# A nanobody against a pyridoxamine 5'-phosphate oxidase domain protein

The target is the pyridoxamine 5'-phosphate oxidase N-terminal domain-containing protein from Cloacimonadota bacterium.

Target sequence: MTRELKKEIWSYFKDTNIVYLATSANNKPAVRPVTLIFHQDRFFIATGNKDAKIKQIKINNNIEFCLSISDGKNGGYIRGFGQAIFNEDIPTKKEIMDVFEYIKHFWKEPDDPGYILLEIKLAEIEYMKIGKMFARREKI

Starting nanobody, numbered sequentially along the chain: EVQLVESGGGLVQAGGSLRLSCAASGSISRIFAQGWYRQAPGKQRVVVASILDTGEINYSNSVKGRFTISRDNAKNTVYLQMNSLKPEDTAVYYCWLALTARKTYWGQGTQVTVSS

Predicted complex (target, then binder):
């Protein structure tokens, strides 16, 4: 993927994004909306330790997400493919909690056992540019 | 600017129920997250229940199974149904709302008193 194309695709990610996250465990797919955090070119999901997606990711950490994009008239999308990694580094969990204040309203401390921070390591992107009829698939 | 108004507090016997409401008004295009805190006398303000725009919910362990958070997006209102109330639930209950991941608006609070 060229530097210019990566810059274009990455420009669609805000501080937080509603994406649809697909997981798979025991040959059964599941999908749900999640908040995808974008911070310093890294992608995270803050979630509860008893959430069903955590059980699924522990079995199979391969994931896909889909971000819908639009200019108000026409649509497109970005599909990200990669792995969800449990980031257990307390300084990192604290930084994300401090930057994204809403997390403190769910879990009080960075070491709260209920607070899971997933880091999404992308390997591949599929990009349907707004108004186009076909998608591009690019390795990162 | 956003204003939050809690209602539904009061005095109730142990084992009883109350339903708190928090109506948001002002410049609201999209609510990112909402919830409830409480502050018992002499204690720090603590989380009771939180709900994210994706539908993810968290409850404190002390209220799980007894309290239910819900919302009506058409009215910009979040609710807390409190069942099986205990004297330990006596507190000022504060609603909160976030329009972004980085800023929280707070209500003034409503008193809940549970008598034994």
């Amino acid at each position: 993927m060229t530097r210019e194309l990566k810059k274009e695709i990455w420009s669609y990610f805000k501080d937080t994004n509603i994406v649809y996250l697909a997981t798979s465990a025991n040959n059964k797919p599941a999908v749900r909306p999640v908040t995808l955090i974008f911070h310093q070119d890294r992608f995270f999901i803050a979630t509860g330790n008893k959430d069903a997606k955590i059980k699924q990711i522990k079995i199979n950490n391969n994931i896909e997400f889909c971000l819908s994009i639009s200019d108000g008239k026409n649509g497109g999308y970005i599909r990200g493919f990669g792995q969800a990694i449990f980031n257990e580094d307390i300084p990192t969990k604290k930084e994300i909690m401090d930057v994204f204040e809403y997390i403190k309203h769910f879990w009080k401390e960075p070491d709260d056992p209920g607070y899971i921070l997933l880091e999404i390591k992308l390997a591949e992107i599929e990009y349907m540019k707004i108004g186009k009829m076909f998608a591009r698939r690019e390795k990162i | 600017e956003v204003q939050l108004v809690e209602s539904g507090g009061g005095l109730v016997q142990a084992g009883g129920s109350l339903r708190l409401s928090c109506a948001a008004s002002g410049s609201i295009s999209r609510i990112f997250a909402q919830g409830w805190y409480r502050q018992a006398p002499g204690k720090q303000r603590v989380v009771v229940a939180s709900i994210l725009d994706t539908g993810e919910i968290n409850y404190s362990n002390s209220v799980k199974g007894r309290f239910t958070i819900s919302r009506d997006n058409a009215k910009n209102t979040v609710y807390l149904q409190m069942n099986s109330l205990k004297p330990e639930d006596t507190a000022v209950y504060y609603c909160w709302l976030a329009l972004t991941a980085r800023k929280t608006y707070w209500g003034q609070g409503t008193q809940v008193t549970v008598s034994s």

All structures and binding effects described here are computed predictions, not experimental measurements.

## CDR1, CDR2 and the target's strands

Trial 1 makes three changes in the binder: glutamine 34 to methionine, threonine 54 to serine and asparagine 58 to glycine. Gln34 in CDR1 has no lasting contact with the target. In CDR2, Thr54 rests on target Pro33 and Val34, while Asn58 lies against target Phe106 and hydrogen-bonds to its backbone.

The predicted outcome is a gain in binding, and all three changes carry forward. Met34 still makes no lasting contact, Gly58 only grazes target Phe106, and Ser54 meets target Ile18 and hydrogen-bonds to Thr35. Binder Glu56 trades target Thr47 and Gly48 for Val34 and Thr35. CDR2 may sit better along these strands, but no single change can take the credit.

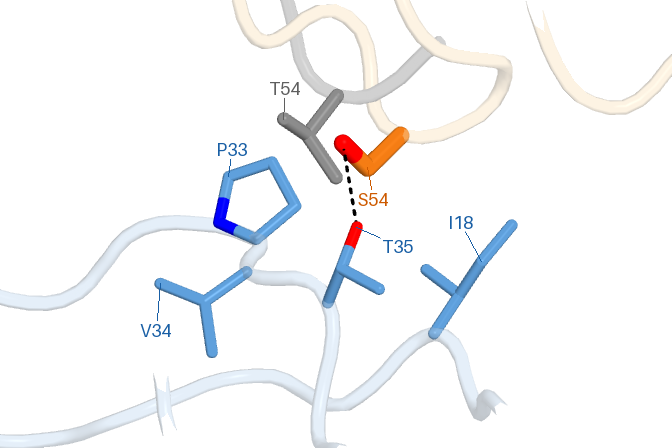
Threonine 54 to serine, with the old side chain in gray, the new one in orange, and target Ile18, Pro33, Val34 and Thr35 in blue. These views use one predicted model apiece and draw its polar contacts as dashes; the text follows the consensus of the predictions, so the two can differ.

Trial 2 changes alanine 33 to glycine, at a CDR1 position with no regular partner on the target. In the modelled complex, the variant binds more favorably than the best design so far and replaces it. Gly33 has no partner either, but binder Tyr37 gains a hydrogen bond to the backbone of target Lys104, and binder Ser50 settles against target His105. Binder Ser54 loses its bond to target Thr35. Removing the methyl group may help indirectly, by letting nearby residues adjust.

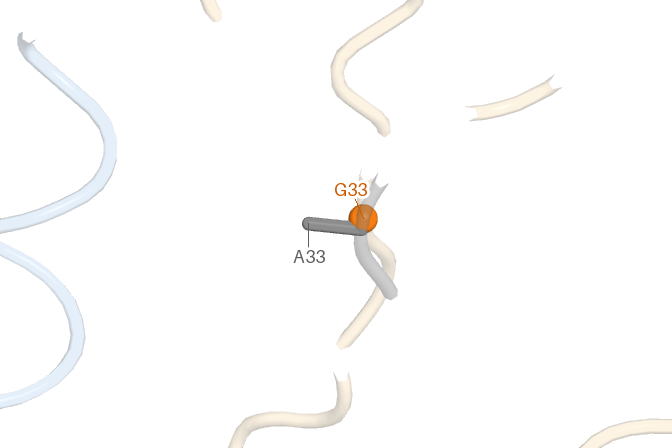
Alanine 33 to glycine, with no target residue near enough to draw.

Trial 3 changes serine 54 to glycine, removing the side chain that touches target Ile18. The predicted verdict is strongly destabilizing for binding, so serine stays. Gly54 only brushes target Ile18 and Pro33. The likely cost is lost packing, perhaps together with a looser CDR2.

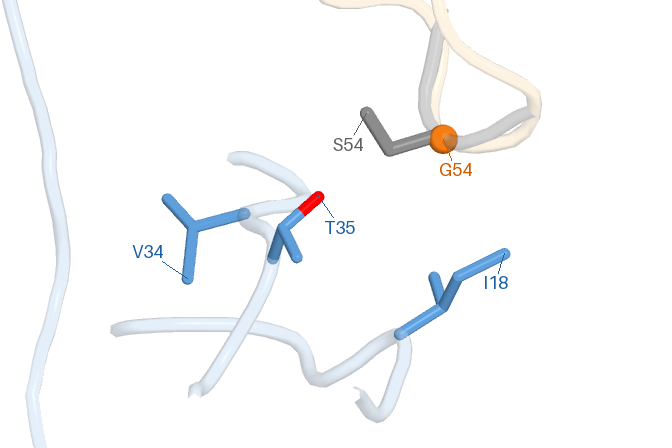
Serine 54 to glycine, beside target Ile18, Val34 and Thr35.

Trial 4 changes arginine 30 to aspartate, reversing the charge of a CDR1 residue with no persistent target contact. Predicted binding holds steady, and the change is not adopted here. Asp30 also stays clear of the target, which probably explains why the charge matters so little.

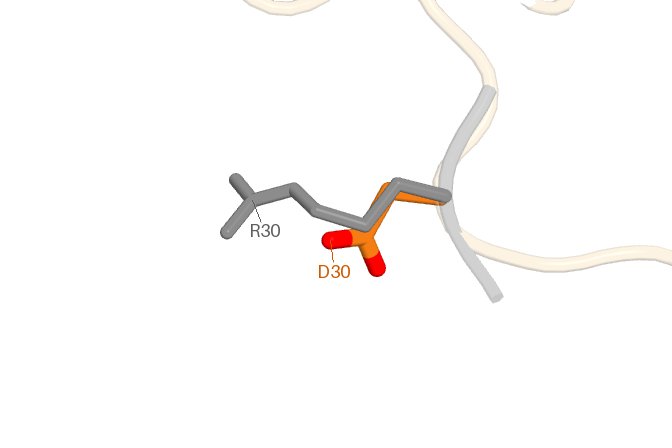
Arginine 30 to aspartate, with no target residue within drawing range.

Trial 5 changes isoleucine 28 to threonine, at another CDR1 position off the contact surface. The computed outcome is no real change in binding, and Ile28 remains. The smaller, more polar threonine finds no partner either, so the interface seems indifferent to this exchange.

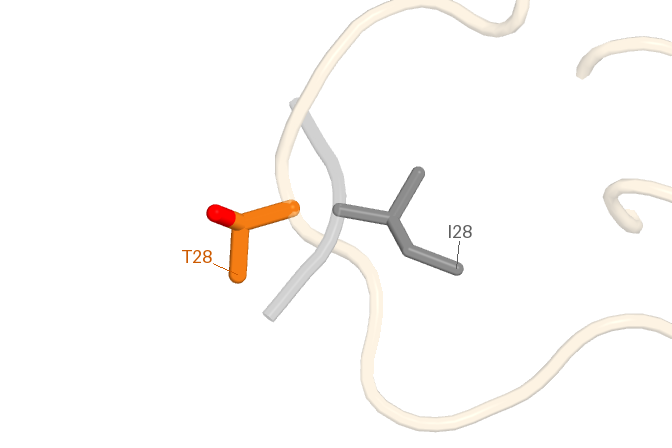
Isoleucine 28 to threonine, with no target residue close enough to show.

## The CDRs around target Thr35, Tyr102 and Phe106

Trial 6 combines leucine 52 to histidine, glycine 58 to threonine and alanine 101 to lysine. Leu52 in CDR2 lies against target Tyr102 and Phe106, and Gly58 skims that phenylalanine. Ala101 in CDR3 touches target Tyr102 and forms backbone-to-backbone hydrogen bonds with target Glu101 and Tyr102.

The variant is modelled to bind far less favorably than the best design so far and is dropped. The binder shifts: His52 keeps only target Phe106, which Thr58 hardly reaches. Lys101 retains the backbone bonds, forms a salt bridge with target Asp15 and meets Val99 and Phe100. Other contacts appear at target Ile18, Thr35 and Thr47, but binder Phe32, Tyr37 and Val47 lose theirs with target Thr35, Lys104 and His105, respectively. A polar histidine may suit the aromatic patch poorly, though its effect is not isolated.

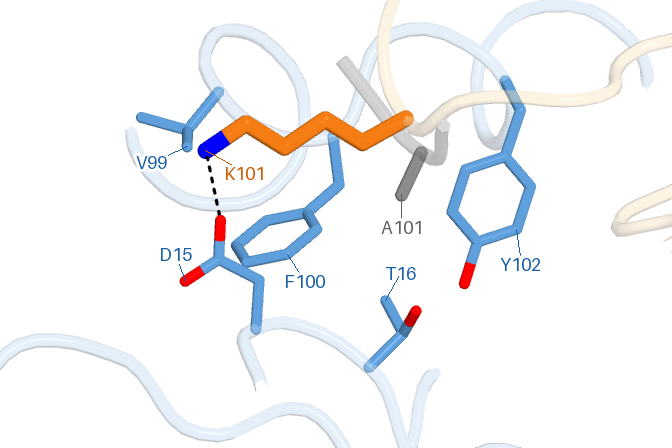
Alanine 101 to lysine, with target Asp15, Thr16, Val99, Phe100 and Tyr102.

Trial 7 changes phenylalanine 32 to isoleucine, isoleucine 57 to valine and arginine 102 to isoleucine. Phe32 in CDR1 nestles against target Thr16, Thr35 and Tyr102. Ile57 in CDR2 lightly touches target Phe106, and Arg102 in CDR3 forms a salt bridge with target Asp15.

The set is predicted to be severely destabilizing for binding and is not kept. The binder cannot be placed reliably, so its new contacts are unknown. Losing an aromatic ring and a charge pair together is a plausible cause.

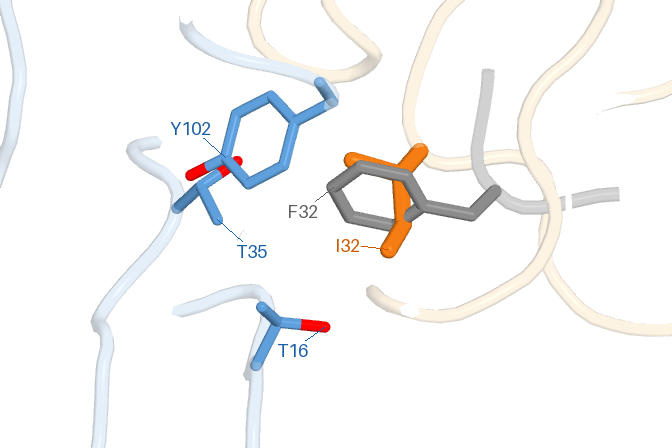
Phenylalanine 32 to isoleucine, with target Thr16, Thr35 and Tyr102.

Trial 8 changes glutamate 56 to isoleucine in CDR2. Glu56 rests on target Val34 and hydrogen-bonds to the backbone and side chain of target Thr35. Predicted binding worsens sharply, so glutamate stays. Ile56 touches target Val34 and Phe106, but its side chain cannot form hydrogen bonds, and binder Ser50 no longer packs against target His105. This strand appears to need a polar partner more than added hydrophobic contact.

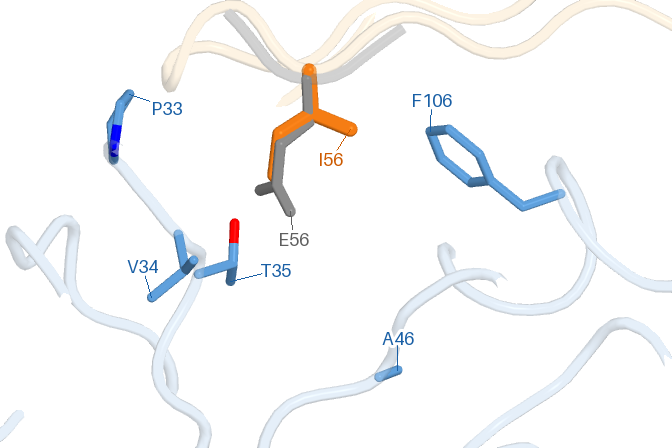
Glutamate 56 to isoleucine, among target Pro33, Val34, Thr35, Ala46 and Phe106.

## CDR3 and the target's helical surface

Trial 9 pairs arginine 30 to aspartate with alanine 98 to methionine. Neither Arg30 in CDR1 nor Ala98 in CDR3 has a lasting target contact. The expected outcome is a gain in binding, and both changes carry forward. Asp30 remains unengaged, while Met98 reaches target Glu101 and Tyr102. Since Asp30 alone is neutral in trial 4, the gain probably comes from methionine, whose long, flexible side chain spans a gap that alanine cannot.

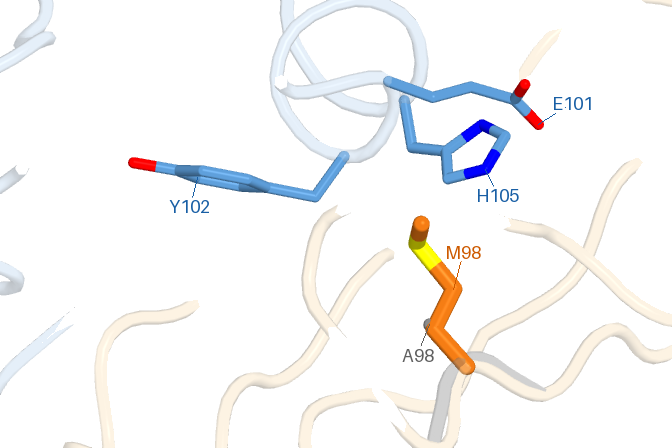
Alanine 98 to methionine, with target Glu101, Tyr102 and His105.

Trial 10 changes lysine 103 to leucine, at a CDR3 position in marginal contact with target Glu101. In the computed complex, the variant binds much less favorably than the best design so far, and lysine is retained. Leu103 has no regular partner, and binder Thr104 loses its backbone hydrogen bond to target Glu101. A hydrophobic residue may unsettle this part of the loop, but the contacts do not explain so large a loss.

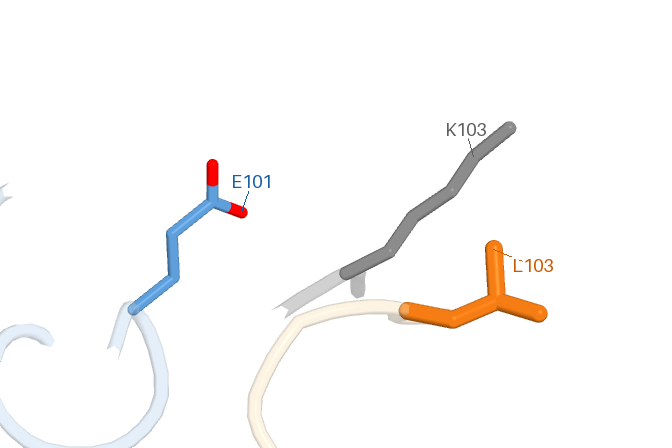
Lysine 103 to leucine, near target Glu101.

Trial 11 changes aspartate 53 to arginine, alanine 101 to arginine and arginine 102 to isoleucine. Asp53 in CDR2 leans on target Ile18, and Ala101 pairs with the backbone of target Glu101 and Tyr102. Binder Arg102 bridges to target Asp15 and touches Val99.

The predicted verdict is destabilizing for binding, and none of the changes is kept. Arg53 still meets target Ile18. Arg101 preserves the backbone pairing, takes over the salt bridge and reaches target Thr16, Val99 and Phe100, while Ile102 lies against target Glu101. Binder Met98 gains target His105, but binder Thr104 loses its bonds to target Glu101 and binder Phe32 leaves target Thr35. These losses may outweigh the additions, though the responsible change is unclear.

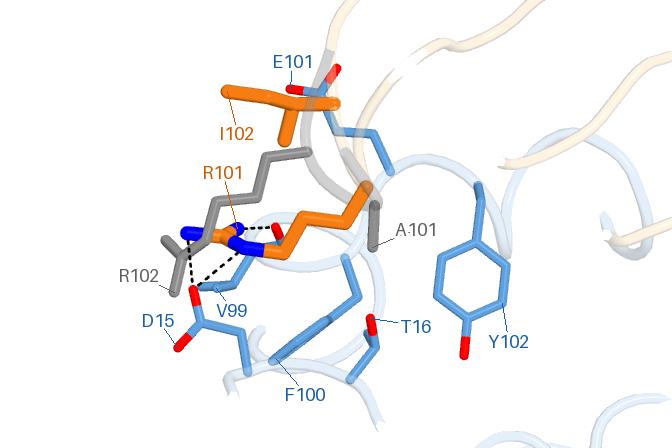
Alanine 101 to arginine and arginine 102 to isoleucine, with target Asp15, Thr16 and Val99 through Tyr102.

Trial 12 changes only alanine 101 to asparagine, where the binder touches target Tyr102 and pairs with the target backbone. Modelled binding worsens greatly, so alanine stays. Asn101 loses the pairing and merely grazes target Asp15. Binder Arg102 gains contacts with target Val99 and Phe100, but binder Thr104 loses its hydrogen bonds to target Glu101 and His105. The longer lysine and arginine both keep the pairing, so asparagine's shape or backbone preferences are a likelier cause than size alone.

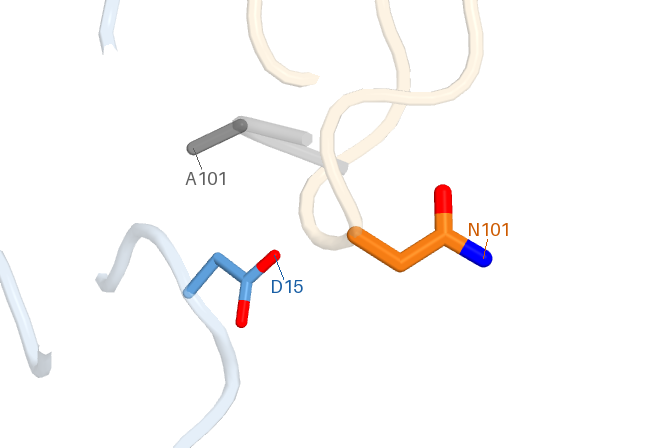
Alanine 101 to asparagine near target Asp15, with the old binder overlaid on the new pose.

## The binder's aromatic contacts

Trial 13 combines phenylalanine 32 to proline, serine 54 to valine and tryptophan 96 to threonine. Phe32 contacts target Thr16, Thr35 and Tyr102, Ser54 contacts target Ile18, and Trp96 in CDR3 lies against target His105. The predicted outcome is a large loss of binding, and the variant is discarded. No dependable arrangement of the complex emerges. Removing both large rings probably strips away important packing, and proline may also distort CDR1.

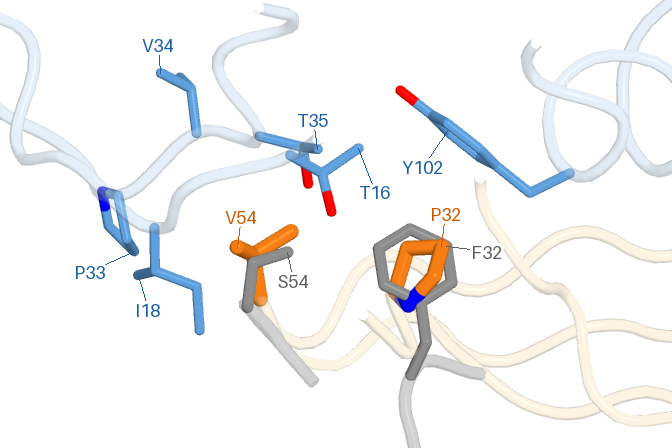
Serine 54 to valine and phenylalanine 32 to proline, with target Thr16, Ile18, Pro33 through Thr35, and Tyr102.

Trial 14 changes phenylalanine 32 to threonine, tryptophan 96 to asparagine and arginine 102 to phenylalanine. These replace the ring against target Thr16, Thr35 and Tyr102, the ring against target His105, and the partner of target Asp15 and Val99. The variant is computed to bind far less favorably than the best design so far and is set aside. Its placement is again too uncertain to give contacts. Small polar residues may be poor substitutes for the rings, but the missing positive charge could also contribute.

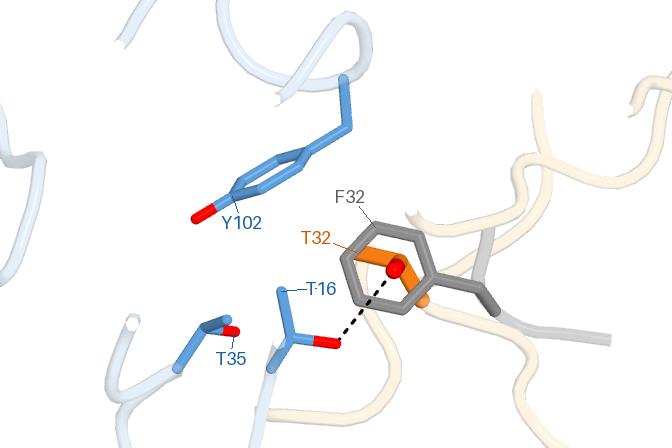
Phenylalanine 32 to threonine, with target Thr16, Thr35 and Tyr102.

## Around target Asp15 and Ile18

Trial 15 changes arginine 102 to lysine and lysine 103 to glutamate. Arg102 engages target Asp15 and Val99, while Lys103 just reaches target Glu101. The pair is predicted to be neutral for binding and is not adopted. Lys102 keeps the salt bridge and lies along target Val99 and Phe100, and Glu103 stays in faint contact with target Glu101.

Binder Gln44 loses its hydrogen bond to target Lys108, and binder Thr104 loses its backbone bond to target Glu101. That backbone bond also disappears with Leu103, so neither its loss nor the loss of positive charge readily explains trial 10. Position 103 may simply prefer a hydrophilic residue.

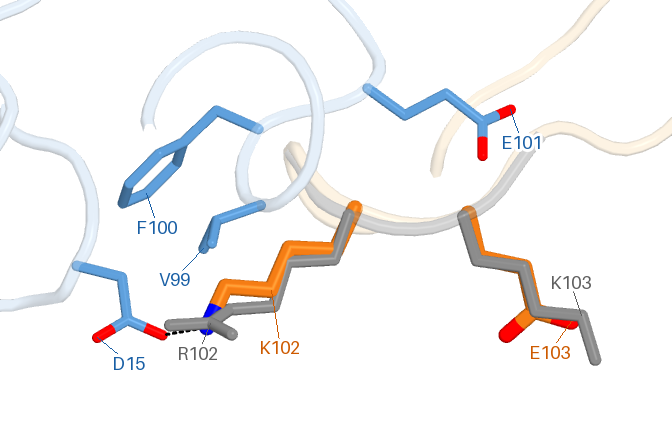
Arginine 102 to lysine and lysine 103 to glutamate, with target Asp15, Val99, Phe100 and Glu101.

Trial 16 changes aspartate 53 to glutamate, serine 54 to threonine and glycine 58 to tyrosine, all in CDR2. Asp53 and Ser54 rest on target Ile18, and Gly58 skims target Phe106. Predicted binding worsens, and the changes are dropped. Glu53 keeps target Ile18 and Tyr58 packs against target Phe106, while Thr54 returns to target Pro33 and Val34. Binder Glu56 loses target Val34 and the Thr35 backbone, and binder Phe32 loses target Thr16. Together, the larger side chains may push the loop out of its favored position.

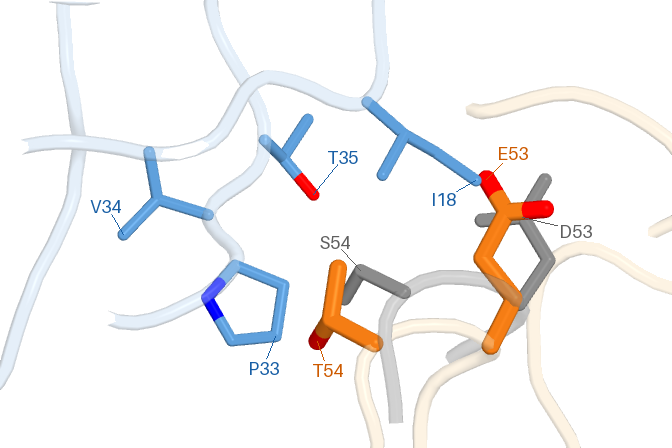
Serine 54 to threonine and aspartate 53 to glutamate, with target Ile18, Pro33, Val34 and Thr35.

Trial 17 changes arginine 102 to lysine alone, at the contact with target Asp15 and Val99. The modelled outcome is no real change in binding, so arginine remains. Lys102 preserves the salt bridge and touches target Val99 and Phe100, while binder Gln44 again loses target Lys108. Either positive side chain appears to serve here.

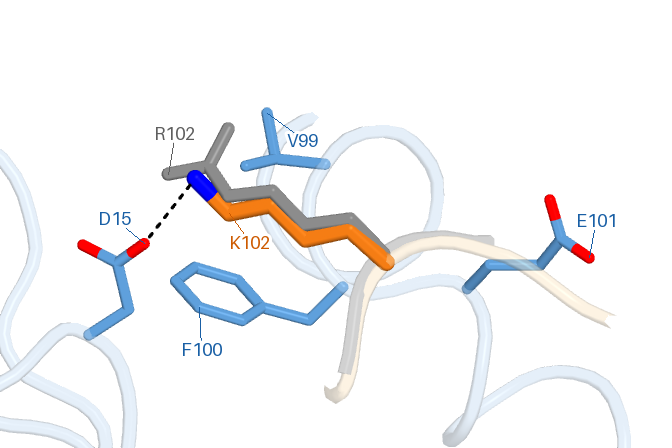
Arginine 102 to lysine, with target Asp15, Val99, Phe100 and Glu101.

## The whole interface

The best design overall comes from trial 9. It carries Asp30, Gly33, Met34, Ser54, Gly58 and Met98, and is predicted to bind far better than the starting nanobody, with a confidently modelled interface.

Final sequence: EVQLVESGGGLVQAGGSLRLSCAASGSISDIFGMGWYRQAPGKQRVVVASILDSGEIGYSNSVKGRFTISRDNAKNTVYLQMNSLKPEDTAVYYCWLMLTARKTYWGQGTQVTVSS

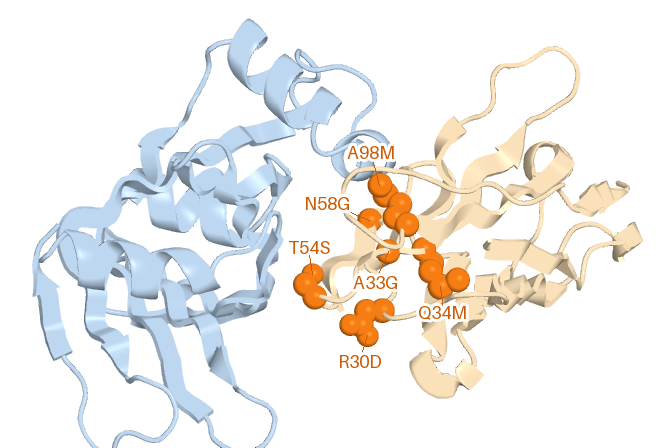
The final complex, with the target in pale blue, the binder in pale orange and side chains that differ from the start as orange spheres.

The predictions favor a binder that covers target Tyr102, His105 and Phe106 with aromatic and hydrophobic side chains. Binder Phe32, Leu52 and Met98 meet the tyrosine, and Leu52 also meets the phenylalanine. Binder Tyr37, Val47, Trp96, Thr104 and Trp106 surround the histidine, with hydrogen bonds from Tyr37, Ser50 and Thr104. Support is clearest for Met98, since Phe32, Leu52 and Trp96 change only in combinations and the rest are untested.

Along the target's strands, the predictions favor binder Glu56 as a hydrogen-bonding partner for target Thr35, a small serine at 54 against target Ile18, and glycine at binder position 33. In CDR3, they favor alanine at 101 with its backbone pairing intact, arginine or lysine at 102 for target Asp15, and a hydrophilic residue at 103.

They weigh against glycine at binder position 54, isoleucine at 56, asparagine at 101 and leucine at 103, and against combinations that remove the aromatic rings or add new contacts at the expense of established ones.